Student: The target is a bacterial DNA-binding protein, or perhaps one domain of it, and its only tyrosine lies on a strand within the binding site. The binder is a nanobody.
Target sequence: MKPPRHAVRSLAPRILVAAALMVLSGCQGATPIKTLLDNPGQFDGKTVRIAGNVTSSVGVFGTGAYQVDDGTGTLIVVSKEGGAPREGAQVAVKGVFRAAFTFKTETAAVLLESERTTR
Starting nanobody: QVQLQESGGGLVQAGGSLRLSCKASGITFSRYNTTWYRQAPGKERELVALIWSDGLTYTVDSVKGRFTISRDNVQNTVYLEMNNLKPEDTAVYYCNAQRRRTDEDYWGQGTQVTVSS

Backbone model:
């Protein structure tokens, strides 16, 4: 076997790239969440890809919503049939970006998930 | 003992408004993700609106602009303000509070909303 201490676990500074690329391979086209949030009109209704860590989730009866933090921002992801991953999971998500507004509280745009890869 | 108590349902004419309340005891809503679900007869339970512990909100497209979820941390209550009600909004509405880090999942018993034409 190649070393279990491998790259996967000790990759944080330099080698996270190899393991992250396997988990986040759909992320070669990933858009930073900040870019989506700074440009909601440009991306509204468009299919995009994001990748990051699940910081909070809700899931009931196959539906779910979760927050993904990619280091540039946080985006709500909604899944109608795939449930929600557990907090702490690393995910790559493809879906339709929808801008949203709330006048009295912070507004969140959402990604309507079509595909997810979970580590 | 944790309880979620929904109130504010009832019979209303189309175009009318209702405000649903979900009051918690035994937990503090600001530490939970809280969701309103609804279930019409013969249909699956569906997500309507969600407020995260950090205060961010989401509402599904079918009710966006008509329904607003909010939370009052002093009263430990989550609301669903429902405006311009339509017969297709007729359902039992359920309050759910989750904190999946600790595998907590609490449900209220539901409140009936009936919208007549």
């Amino acid at each position: 076997m190649k070393p279990p201490r491998h790259a996967v676990r000790s990759l944080a500074p330099r080698i996270l790239v190899a393991a992250a690329l396997m988990v986040l391979s759909g992320c070669q086209g990933a858009t930073p969440i900040k870019t989506l949030l700074d440009n909601p009109g440009q991306f509204d209704g468009k299919t995009v890809r994001i990748a990051g860590n699940v910081t909070s989730s809700v899931g009931v009866f196959g539906t779910g919503a979760y927050q993904v933090d990619d280091g540039t921002g946080t985006l709500i992801v909604v899944s109608k049939e795939g449930g929600a991953p557990r907090e702490g999971a690393q995910v790559a998500v493809k879906g339709v970006f929808r801008a949203a507004f709330t006048f009295k509280t912070e507004t969140a745009a959402v990604l309507l998930e079509s595909e997810r890869t979970t580590r | 003992q944790v309880q979620l108590q929904e109130s504010g349902g009832g019979l209303v004419q189309a175009g009318g408004s209702l405000r649903l309340s979900c009051k918690a005891s035994g937990i503090t809503f600001s530490r939970y993700n809280t969701t309103w679900y609804r279930q019409a007869p013969g249909k699956e339970r569906e997500l309507v609106a969600l407020i995260w512990s950090d205060g961010l909100t989401y509402t599904v497209d079918s009710v966006k602009g008509r329904f607003t979820i909010s939370r009052d941390n002093v009263q430990n209550t989550v609301y669903l303000e429902m405006n311009n009600l339509k017969p297709e909004d007729t359902a039992v509405y359920y309050c759910n509070a989750q904190r999946r880090r600790t595998d907590e999942d609490y449900w209220g018993q539901g409140t009936q909303v009936t919208v007549s034409s």
What meets that tyrosine, Tyr66?

Tutor: The nanobody's Trp52, in CDR2. It lies against Tyr66 and also touches the target's Ser56, Ser57, Ala65, Gln67 and Ile76. Beside it, the nanobody's Leu50 rests against Val58, and its Tyr58 against Val78 and Val110. Asn33, in CDR1, hydrogen-bonds to Ser56. From CDR3, Gln98 and Arg100 reach the stretch from Ser57 to Gly59, while Arg101 forms a salt bridge with Glu87. Both chains are numbered sequentially from their first residue.

Structures and binding outcomes here are all computed by a structure prediction model; no assay has measured them. Each mutant is built on the parent sequence, meaning the best so far, and its mutations are kept only if predicted binding improves.

Student: Take D54S, T57G and Q98N together. Asp54 lightly touches the target's Gln67, Thr57 brushes Ile76 and Ala108, and Gln98 lies against Val58 and hydrogen-bonds to Gly59's backbone. Should I prioritize this mutant?

Tutor: No, deprioritize it; predicted binding falls a long way. The model finds no reliable placement, so there are no new contacts to read. Glycine removes Thr57's side chain and makes the loop more flexible, which may hurt, but three mutations arrive at once and none can be blamed alone. The parent sequence stands.

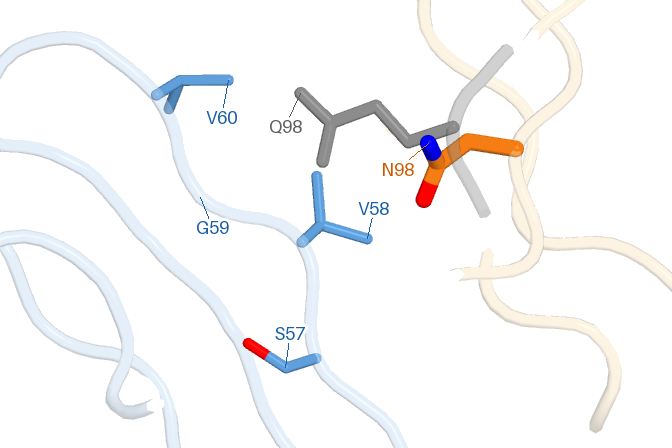
Q98N beside the target's Ser57, Val58, Gly59 and Val60, with the old side chain gray, the new one orange and the target's residues blue. Throughout, dashed lines are the polar contacts of just the one model drawn; the text follows the consensus of the predictions, so the two can differ.

Student: Next, L56V with R101W. Leu56, in CDR2, grazes Gln67, Ile76 and Ala108; Arg101 holds the salt bridge with Glu87. Is this mutant worth synthesizing for tighter binding?

Tutor: No, it is predicted to bind much worse, again without a dependable pose. Tryptophan has no charge to offer Glu87, which is a likely part of the problem. The share due to L56V is unknown, and neither mutation is kept.

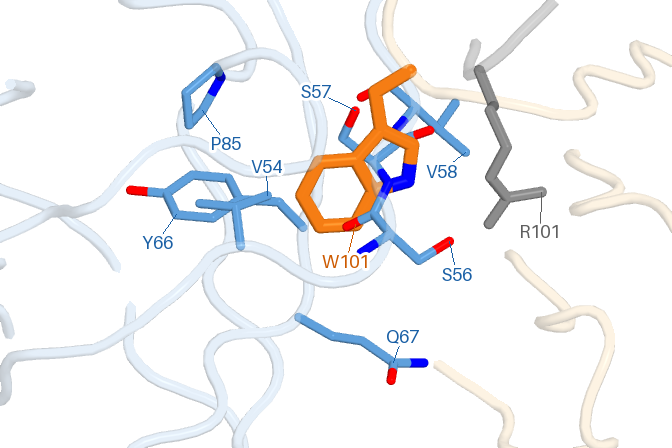
R101W laid onto the parent's pose, near the target's Ser57, Tyr66, Gln67 and Pro85.

Student: What about W52F, L56F and Y58D? Trp52 covers Tyr66 and its neighbors, Leu56 makes only light contacts, and Tyr58 sits against Val78 and Val110. Is this a weaker or stronger partner?

Tutor: Much weaker, the model suggests, and it cannot place the mutant with confidence. Y58D puts a negative charge where an aromatic ring met two valines, a probable mismatch. W52F and L56F can't be judged from this combination. The parent sequence is unchanged.

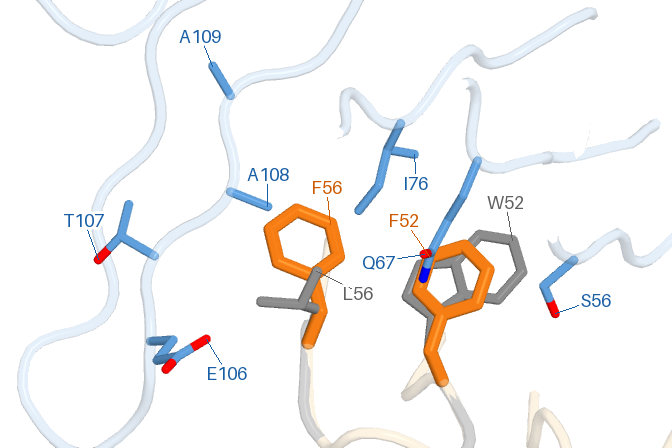
W52F and L56F laid onto the parent's pose, near the target's Ser56, Gln67, Ile76 and Ala108.

Student: Should I prioritize N96Y with R101Y? Asn96, in CDR3, has no steady contact with the target, and Arg101 pairs with Glu87.

Tutor: No, deprioritize it; predicted binding drops sharply and no trustworthy pose emerges. Tyrosine is neutral, so it can't replace the salt bridge to Glu87, though N96Y may contribute too. Both mutations are dropped.

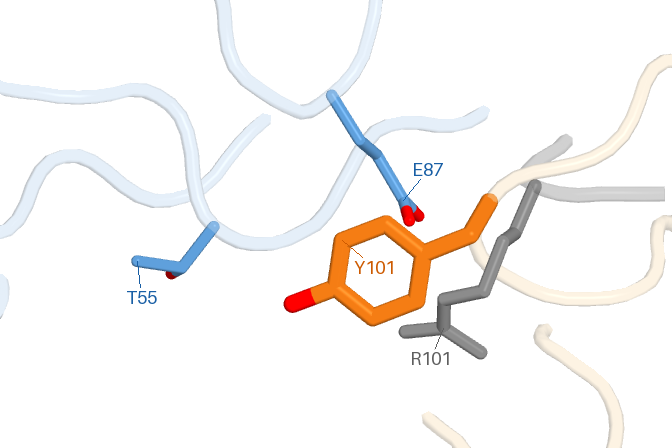
R101Y near the target's Thr55 and Glu87.

Student: Now a single mutation, Y58G, which removes the side chain resting on Val78 and Val110. Is it worth synthesizing?

Tutor: No, it probably binds worse, by a clear margin. Gly58 has no steady contact with the target, although Trp52 gains one with Val58. Because nothing else changed, the predicted loss belongs to this position. The likely reason is the missing aromatic surface against the two valines. Tyr58 stays.

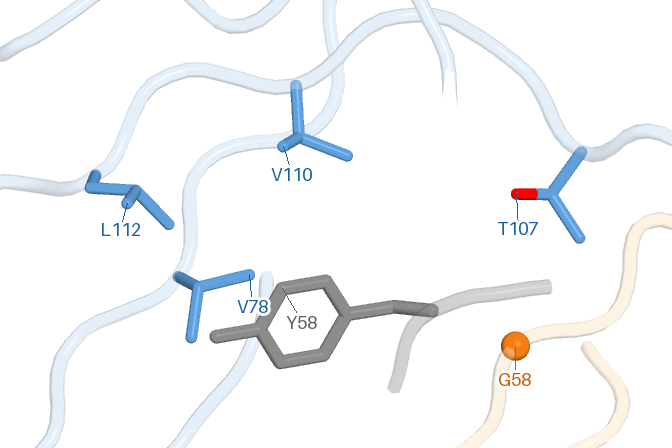
Y58G near the target's Val78, Thr107, Val110 and Leu112.

Student: And W52E, D54N and Y58Q? That replaces the residue on Tyr66, the one lightly touching Gln67, and the one on Val78 and Val110. Weaker or stronger?

Tutor: Much weaker, by prediction, with no settled pose. Glutamate brings a charge to a spot lined by Tyr66 and Ile76, which probably suits it poorly. The three effects can't be separated, and the parent sequence remains.

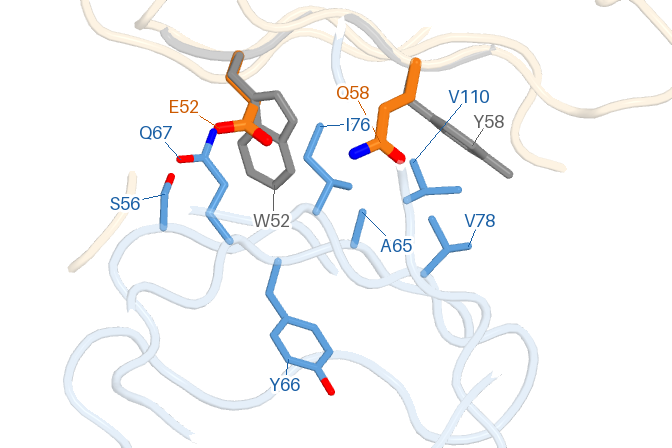
W52E and Y58Q laid onto the parent's pose, near the target's Tyr66, Ile76, Val78 and Val110.

Student: Should I prioritize L50S, W52Q and T57S? Leu50 rests on Val58, Trp52 on Tyr66 and its surroundings, and Thr57 only brushes Ile76 and Ala108.

Tutor: No, deprioritize it; predicted binding falls heavily, and the model can't settle the complex. Two greasy side chains become polar where the target offers Val58 and Ile76, a plausible cause. No single mutation can be held responsible, and none is kept.

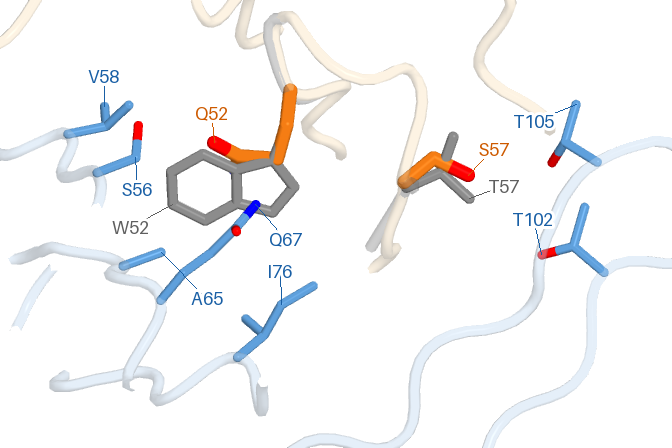
W52Q and T57S laid onto the parent's pose, near the target's Ser56, Val58, Gln67 and Ile76.

Student: Then T57I alone, at that same lightly touching Thr57. Is it worth synthesizing?

Tutor: Yes, likely worth it: predicted binding is far stronger. The backbone of Ile57 now hydrogen-bonds to Thr107 and to the backbone of Ala108. Thr59's backbone also bonds to Thr107, Trp52 reaches Val58, and Lys64 rests on Phe101. Isoleucine is greasier and bulkier than threonine, which may help hold this stretch in place, although the new bonds at 57 come from the backbone. T57I joins the parent sequence.

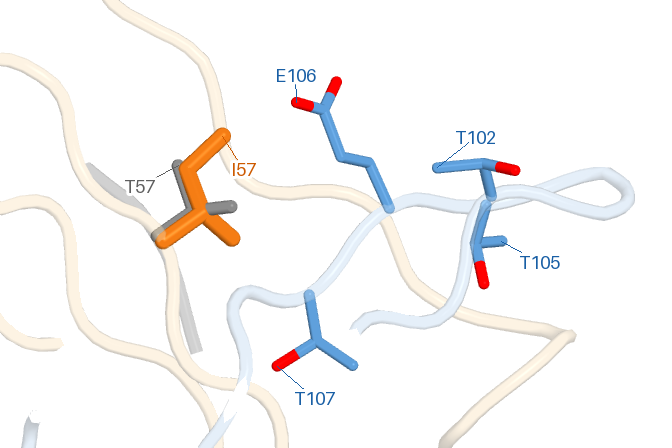
T57I near the target's Thr102, Thr105, Glu106 and Thr107.

Student: On that parent, try L56I with T59R. Leu56 now lies against Ile76, and Thr59's backbone bonds to Thr107. Weaker or stronger?

Tutor: Much weaker, it appears from the model. Arg59 forms a salt bridge with Glu106, and Leu50 touches Val58, but Ile56 only grazes Gln67 and Ile76. Trp52 loses Val58, Asp54 loses a hydrogen bond to Gln67, and Ile57's backbone loses Thr107. The new charge pair apparently doesn't compensate. Which mutation does the damage is unclear, so both are left out.

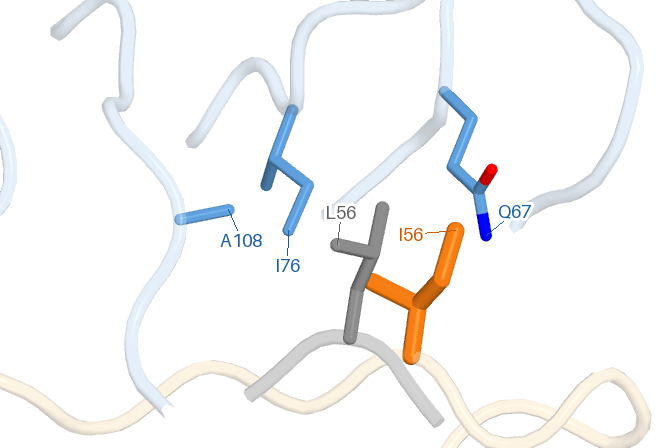
L56I near the target's Gln67, Ile76 and Ala108.

Student: Should I prioritize I57T, Y58L and Q98G? Ile57 makes the backbone bonds to Thr107 and Ala108, Tyr58 covers Val78 and Val110, and Gln98 contacts Val58 and Gly59.

Tutor: No, deprioritize it; a large loss of binding is predicted, with no pose to rely on. I57T reverses a mutation that helped on its own, so it is a reasonable suspect, but the other two changes cloud the picture. The parent sequence holds.

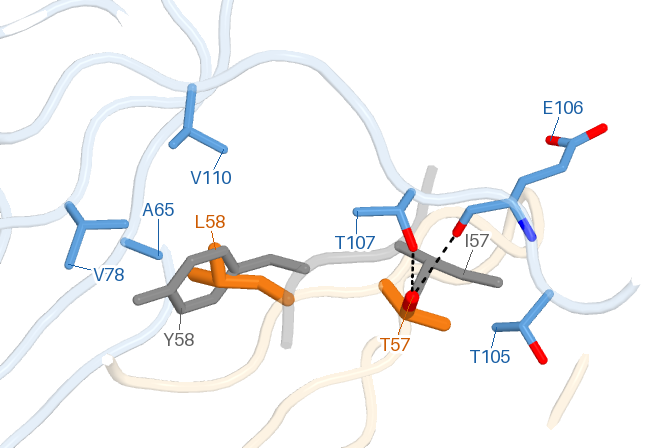
Y58L and I57T near the target's Val78, Glu106, Thr107 and Val110.

Student: What about F29L, Y58L and Q98D? Phe29, in CDR1, has no steady contact; Tyr58 and Gln98 are as before. Worth synthesizing?

Tutor: No, it is expected to bind much worse, and its placement is unresolved. Leucine is greasy but has no aromatic ring, so it may not replace Tyr58 against the valines. F29L and Q98D could also contribute. None of the three is adopted.

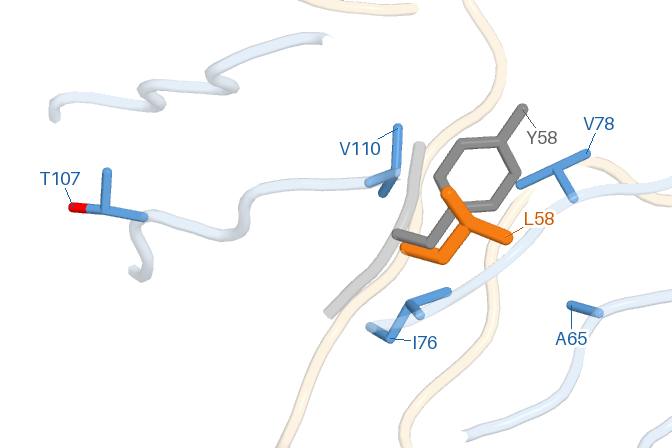
Y58L near the target's Ala65, Ile76, Val78 and Val110.

Student: Consider W52F with L56M. Trp52 touches Ser56, Ser57, Val58, Ala65, Tyr66, Gln67 and Ile76; Leu56 touches Ile76. Weaker or stronger?

Tutor: Stronger, by a clear predicted margin. Phe52 gives up Ser57 and Val58 but keeps the other five contacts, and Met56 touches both Thr74 and Ile76. A smaller aromatic ring seems to be enough for Tyr66, though the pair can't be divided into separate shares. Both mutations enter the parent sequence.

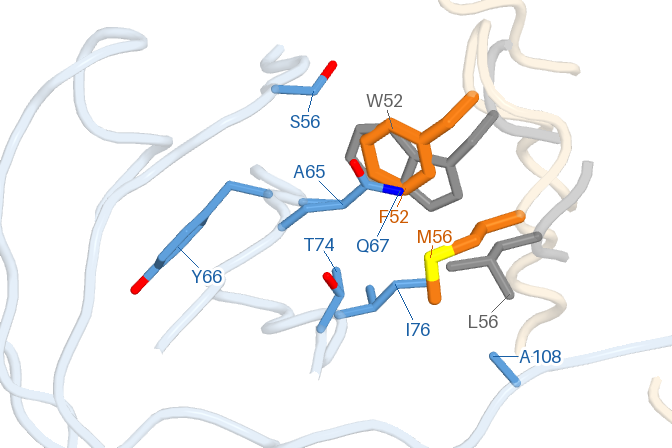
W52F and L56M near the target's Tyr66, Gln67, Thr74 and Ile76.

Student: Should I prioritize N96M with Q98S? Asn96 still has no steady contact, while Gln98 lies on Val58 and bonds to Gly59's backbone.

Tutor: No particular reason; predicted binding is about unchanged. Met96 grazes Val58 and Val60, and Ser98 grazes Val58. Arg100 gains contact with Glu87 but loses Val58 and its bond to Ala84's backbone. Small gains and losses may cancel out. Neither mutation is carried forward, so Gln98 returns.

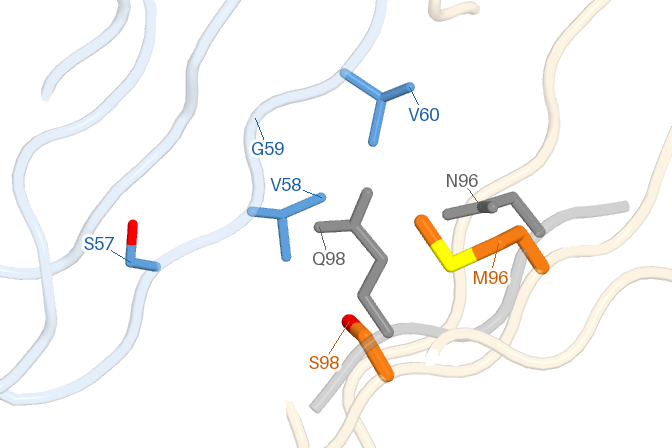
Q98S and N96M near the target's Ser57, Val58, Gly59 and Val60.

Student: Is F52S, I57S and Y58M worth synthesizing? Phe52 covers Tyr66 and Ile76, Ile57 rests on Glu106 and bonds to Ala108 through its backbone, and Tyr58 touches Ile76, Val78 and Val110.

Tutor: No, it probably binds far worse, and the model offers no firm pose. Serine is small and polar, likely a poor substitute for an aromatic ring at Tyr66. All three positions changed together, so the blame is shared. The parent sequence stays.

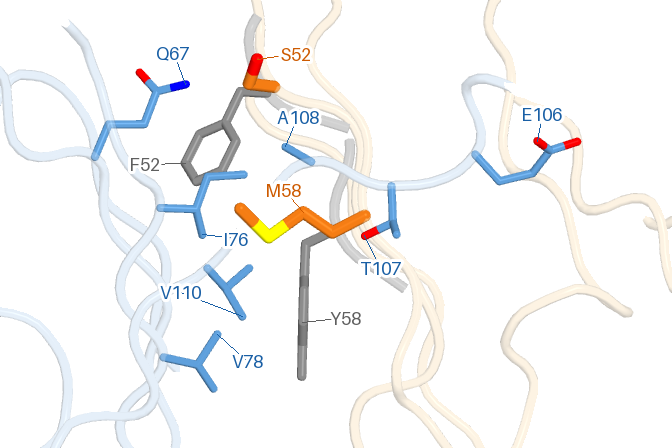
Y58M and F52S laid onto the parent's pose, near the target's Gln67, Ile76, Val78 and Val110.

Student: Now T59V, Q98S and R101K. Thr59's backbone bonds to Thr107, Gln98 contacts Val58 and Gly59, and Arg101 pairs with Glu87. Weaker or stronger?

Tutor: Stronger, the model predicts, by a clear margin. Val59 keeps the backbone bond and also rests against Thr107. Ser98 merely grazes Val58, and Lys101 replaces the salt bridge with a backbone hydrogen bond to Glu87. Arg100 gains Pro85's backbone and touches Arg86. In exchange, Asn33 loses its bond to Ser57's backbone, Tyr37 loses Val60, and Met56 loses Thr74. Valine's greasier side chain may help, but the contacts don't single out a cause. All three mutations are kept.

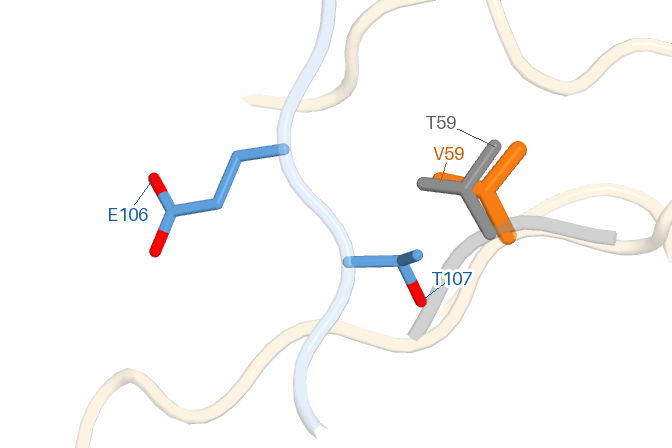
T59V near the target's Glu106 and Thr107.

Student: Should I prioritize V59T, S98Y and R100L? Val59 contacts Thr107, Ser98 grazes Val58, and Arg100 hydrogen-bonds to Ser57 and to the backbones of Ala84 and Pro85, despite the like charge of Arg86 nearby.

Tutor: No, deprioritize it; predicted binding collapses, and no pose is convincing. Leucine's side chain can't make Arg100's hydrogen bonds, a likely contributor, but the other two mutations aren't cleared. The parent sequence is retained.

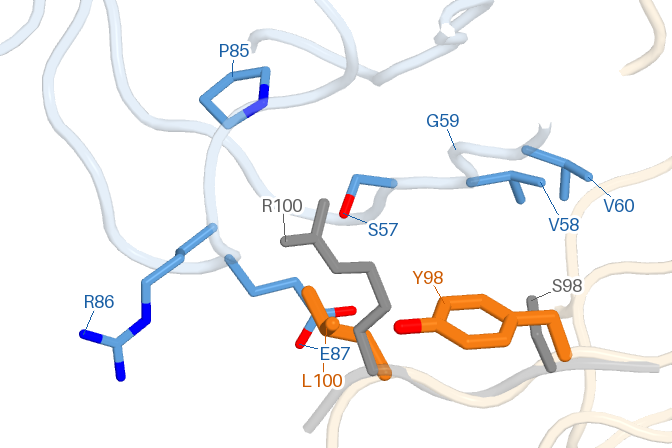
R100L and S98Y near the target's Ser57, Val58, Pro85 and Arg86.

Student: And N33M, F52P and V59G? Asn33 bonds to Ser56 and touches Val58, Phe52 covers Tyr66, and Val59 rests on Thr107. Worth synthesizing?

Tutor: No, much worse binding is predicted, without a stable answer for the pose. Proline brings no aromatic ring to Tyr66, which may matter most or only in part; the combination can't say. Nothing is carried over.

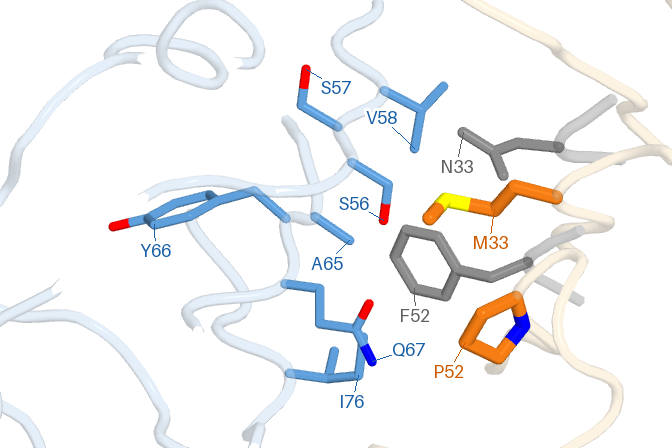
F52P and N33M near the target's Ser56, Val58, Tyr66 and Ile76.

Student: Try L50M with F52L. Leu50 rests on Val58, and Phe52 on Ser56, Ala65, Tyr66, Gln67 and Ile76. Weaker or stronger?

Tutor: Much weaker, in the model's estimate, and the complex can't be placed reliably. Leucine at 52 stays greasy but loses the ring, which hints that Tyr66 favors an aromatic partner. L50M keeps that from being a clean test. Both mutations are rejected.

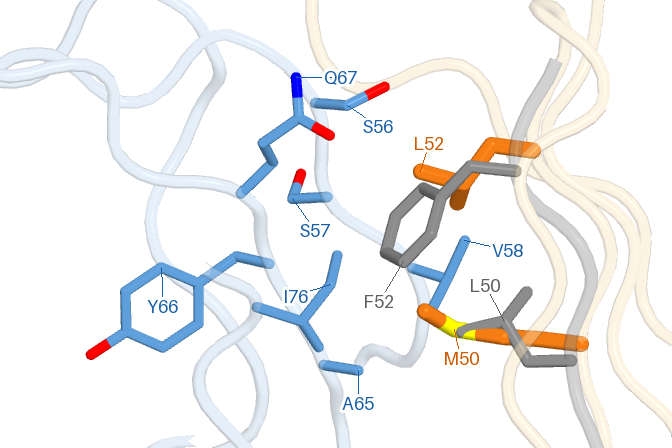
F52L and L50M near the target's Ser56, Val58, Tyr66 and Ile76.

Student: Should I prioritize L50Y, Y58H and V59I? These residues rest on Val58, on Val78 and Val110, and on Thr107.

Tutor: No, deprioritize it; a steep fall in binding is predicted, with no credible pose. Histidine is more polar than tyrosine, so it may suit the two valines less well. The other mutations could matter equally, and the parent sequence survives.

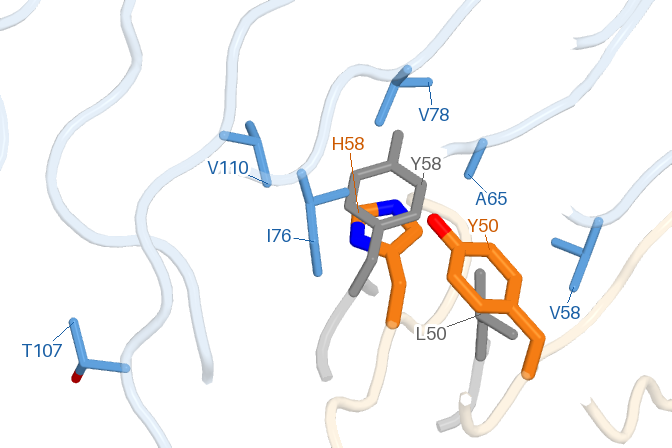
Y58H and L50Y near the target's Val58, Ile76, Val78 and Val110.

Student: So which design is best overall?

Tutor: The parent sequence that took in T59V, Q98S and R101K, on top of T57I, W52F and L56M. It is predicted to bind far better than the starting nanobody.
Final design: QVQLQESGGGLVQAGGSLRLSCKASGITFSRYNTTWYRQAPGKERELVALIFSDGMIYVVDSVKGRFTISRDNVQNTVYLEMNNLKPEDTAVYYCNASRRKTDEDYWGQGTQVTVSS

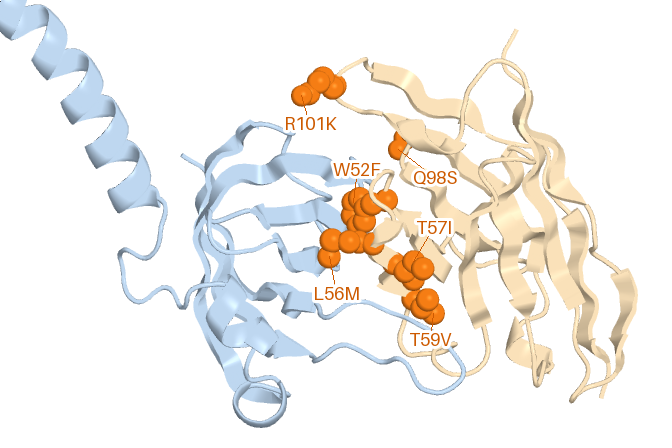
The whole final complex, with the target pale blue, the binder pale orange, and the side chains that differ from the start shown as orange spheres.

Student: What does this target want from a binder?

Tutor: The predictions favor a CDR2 that carries most of the interface. At 52, facing Tyr66 and Ile76, keep an aromatic residue: phenylalanine appears in the best design, while every mutant with a polar residue, proline or leucine there does far worse, always alongside other changes. At 58, keep tyrosine against Val78 and Val110; its removal alone is predicted to hurt, and no replacement tried does well.

At 57, favor isoleucine, the one gain isolated by a single mutation. Methionine at 56 and valine at 59 look favorable, but only in company. Keep Leu50 on Val58; serine, methionine and tyrosine all appear there only in failing combinations.

In CDR3, keep a positive charge at 101 near Glu87, since tryptophan and tyrosine appear only in poor mutants, and keep Arg100 for its hydrogen bonds. Position 98 tolerates serine. Asn33 is worth keeping for Ser56, though its one replacement was never tested alone.

Avoid charged or polar residues against the greasy patches, and don't count on a new salt bridge, such as Arg59 with Glu106, to repay contacts lost elsewhere.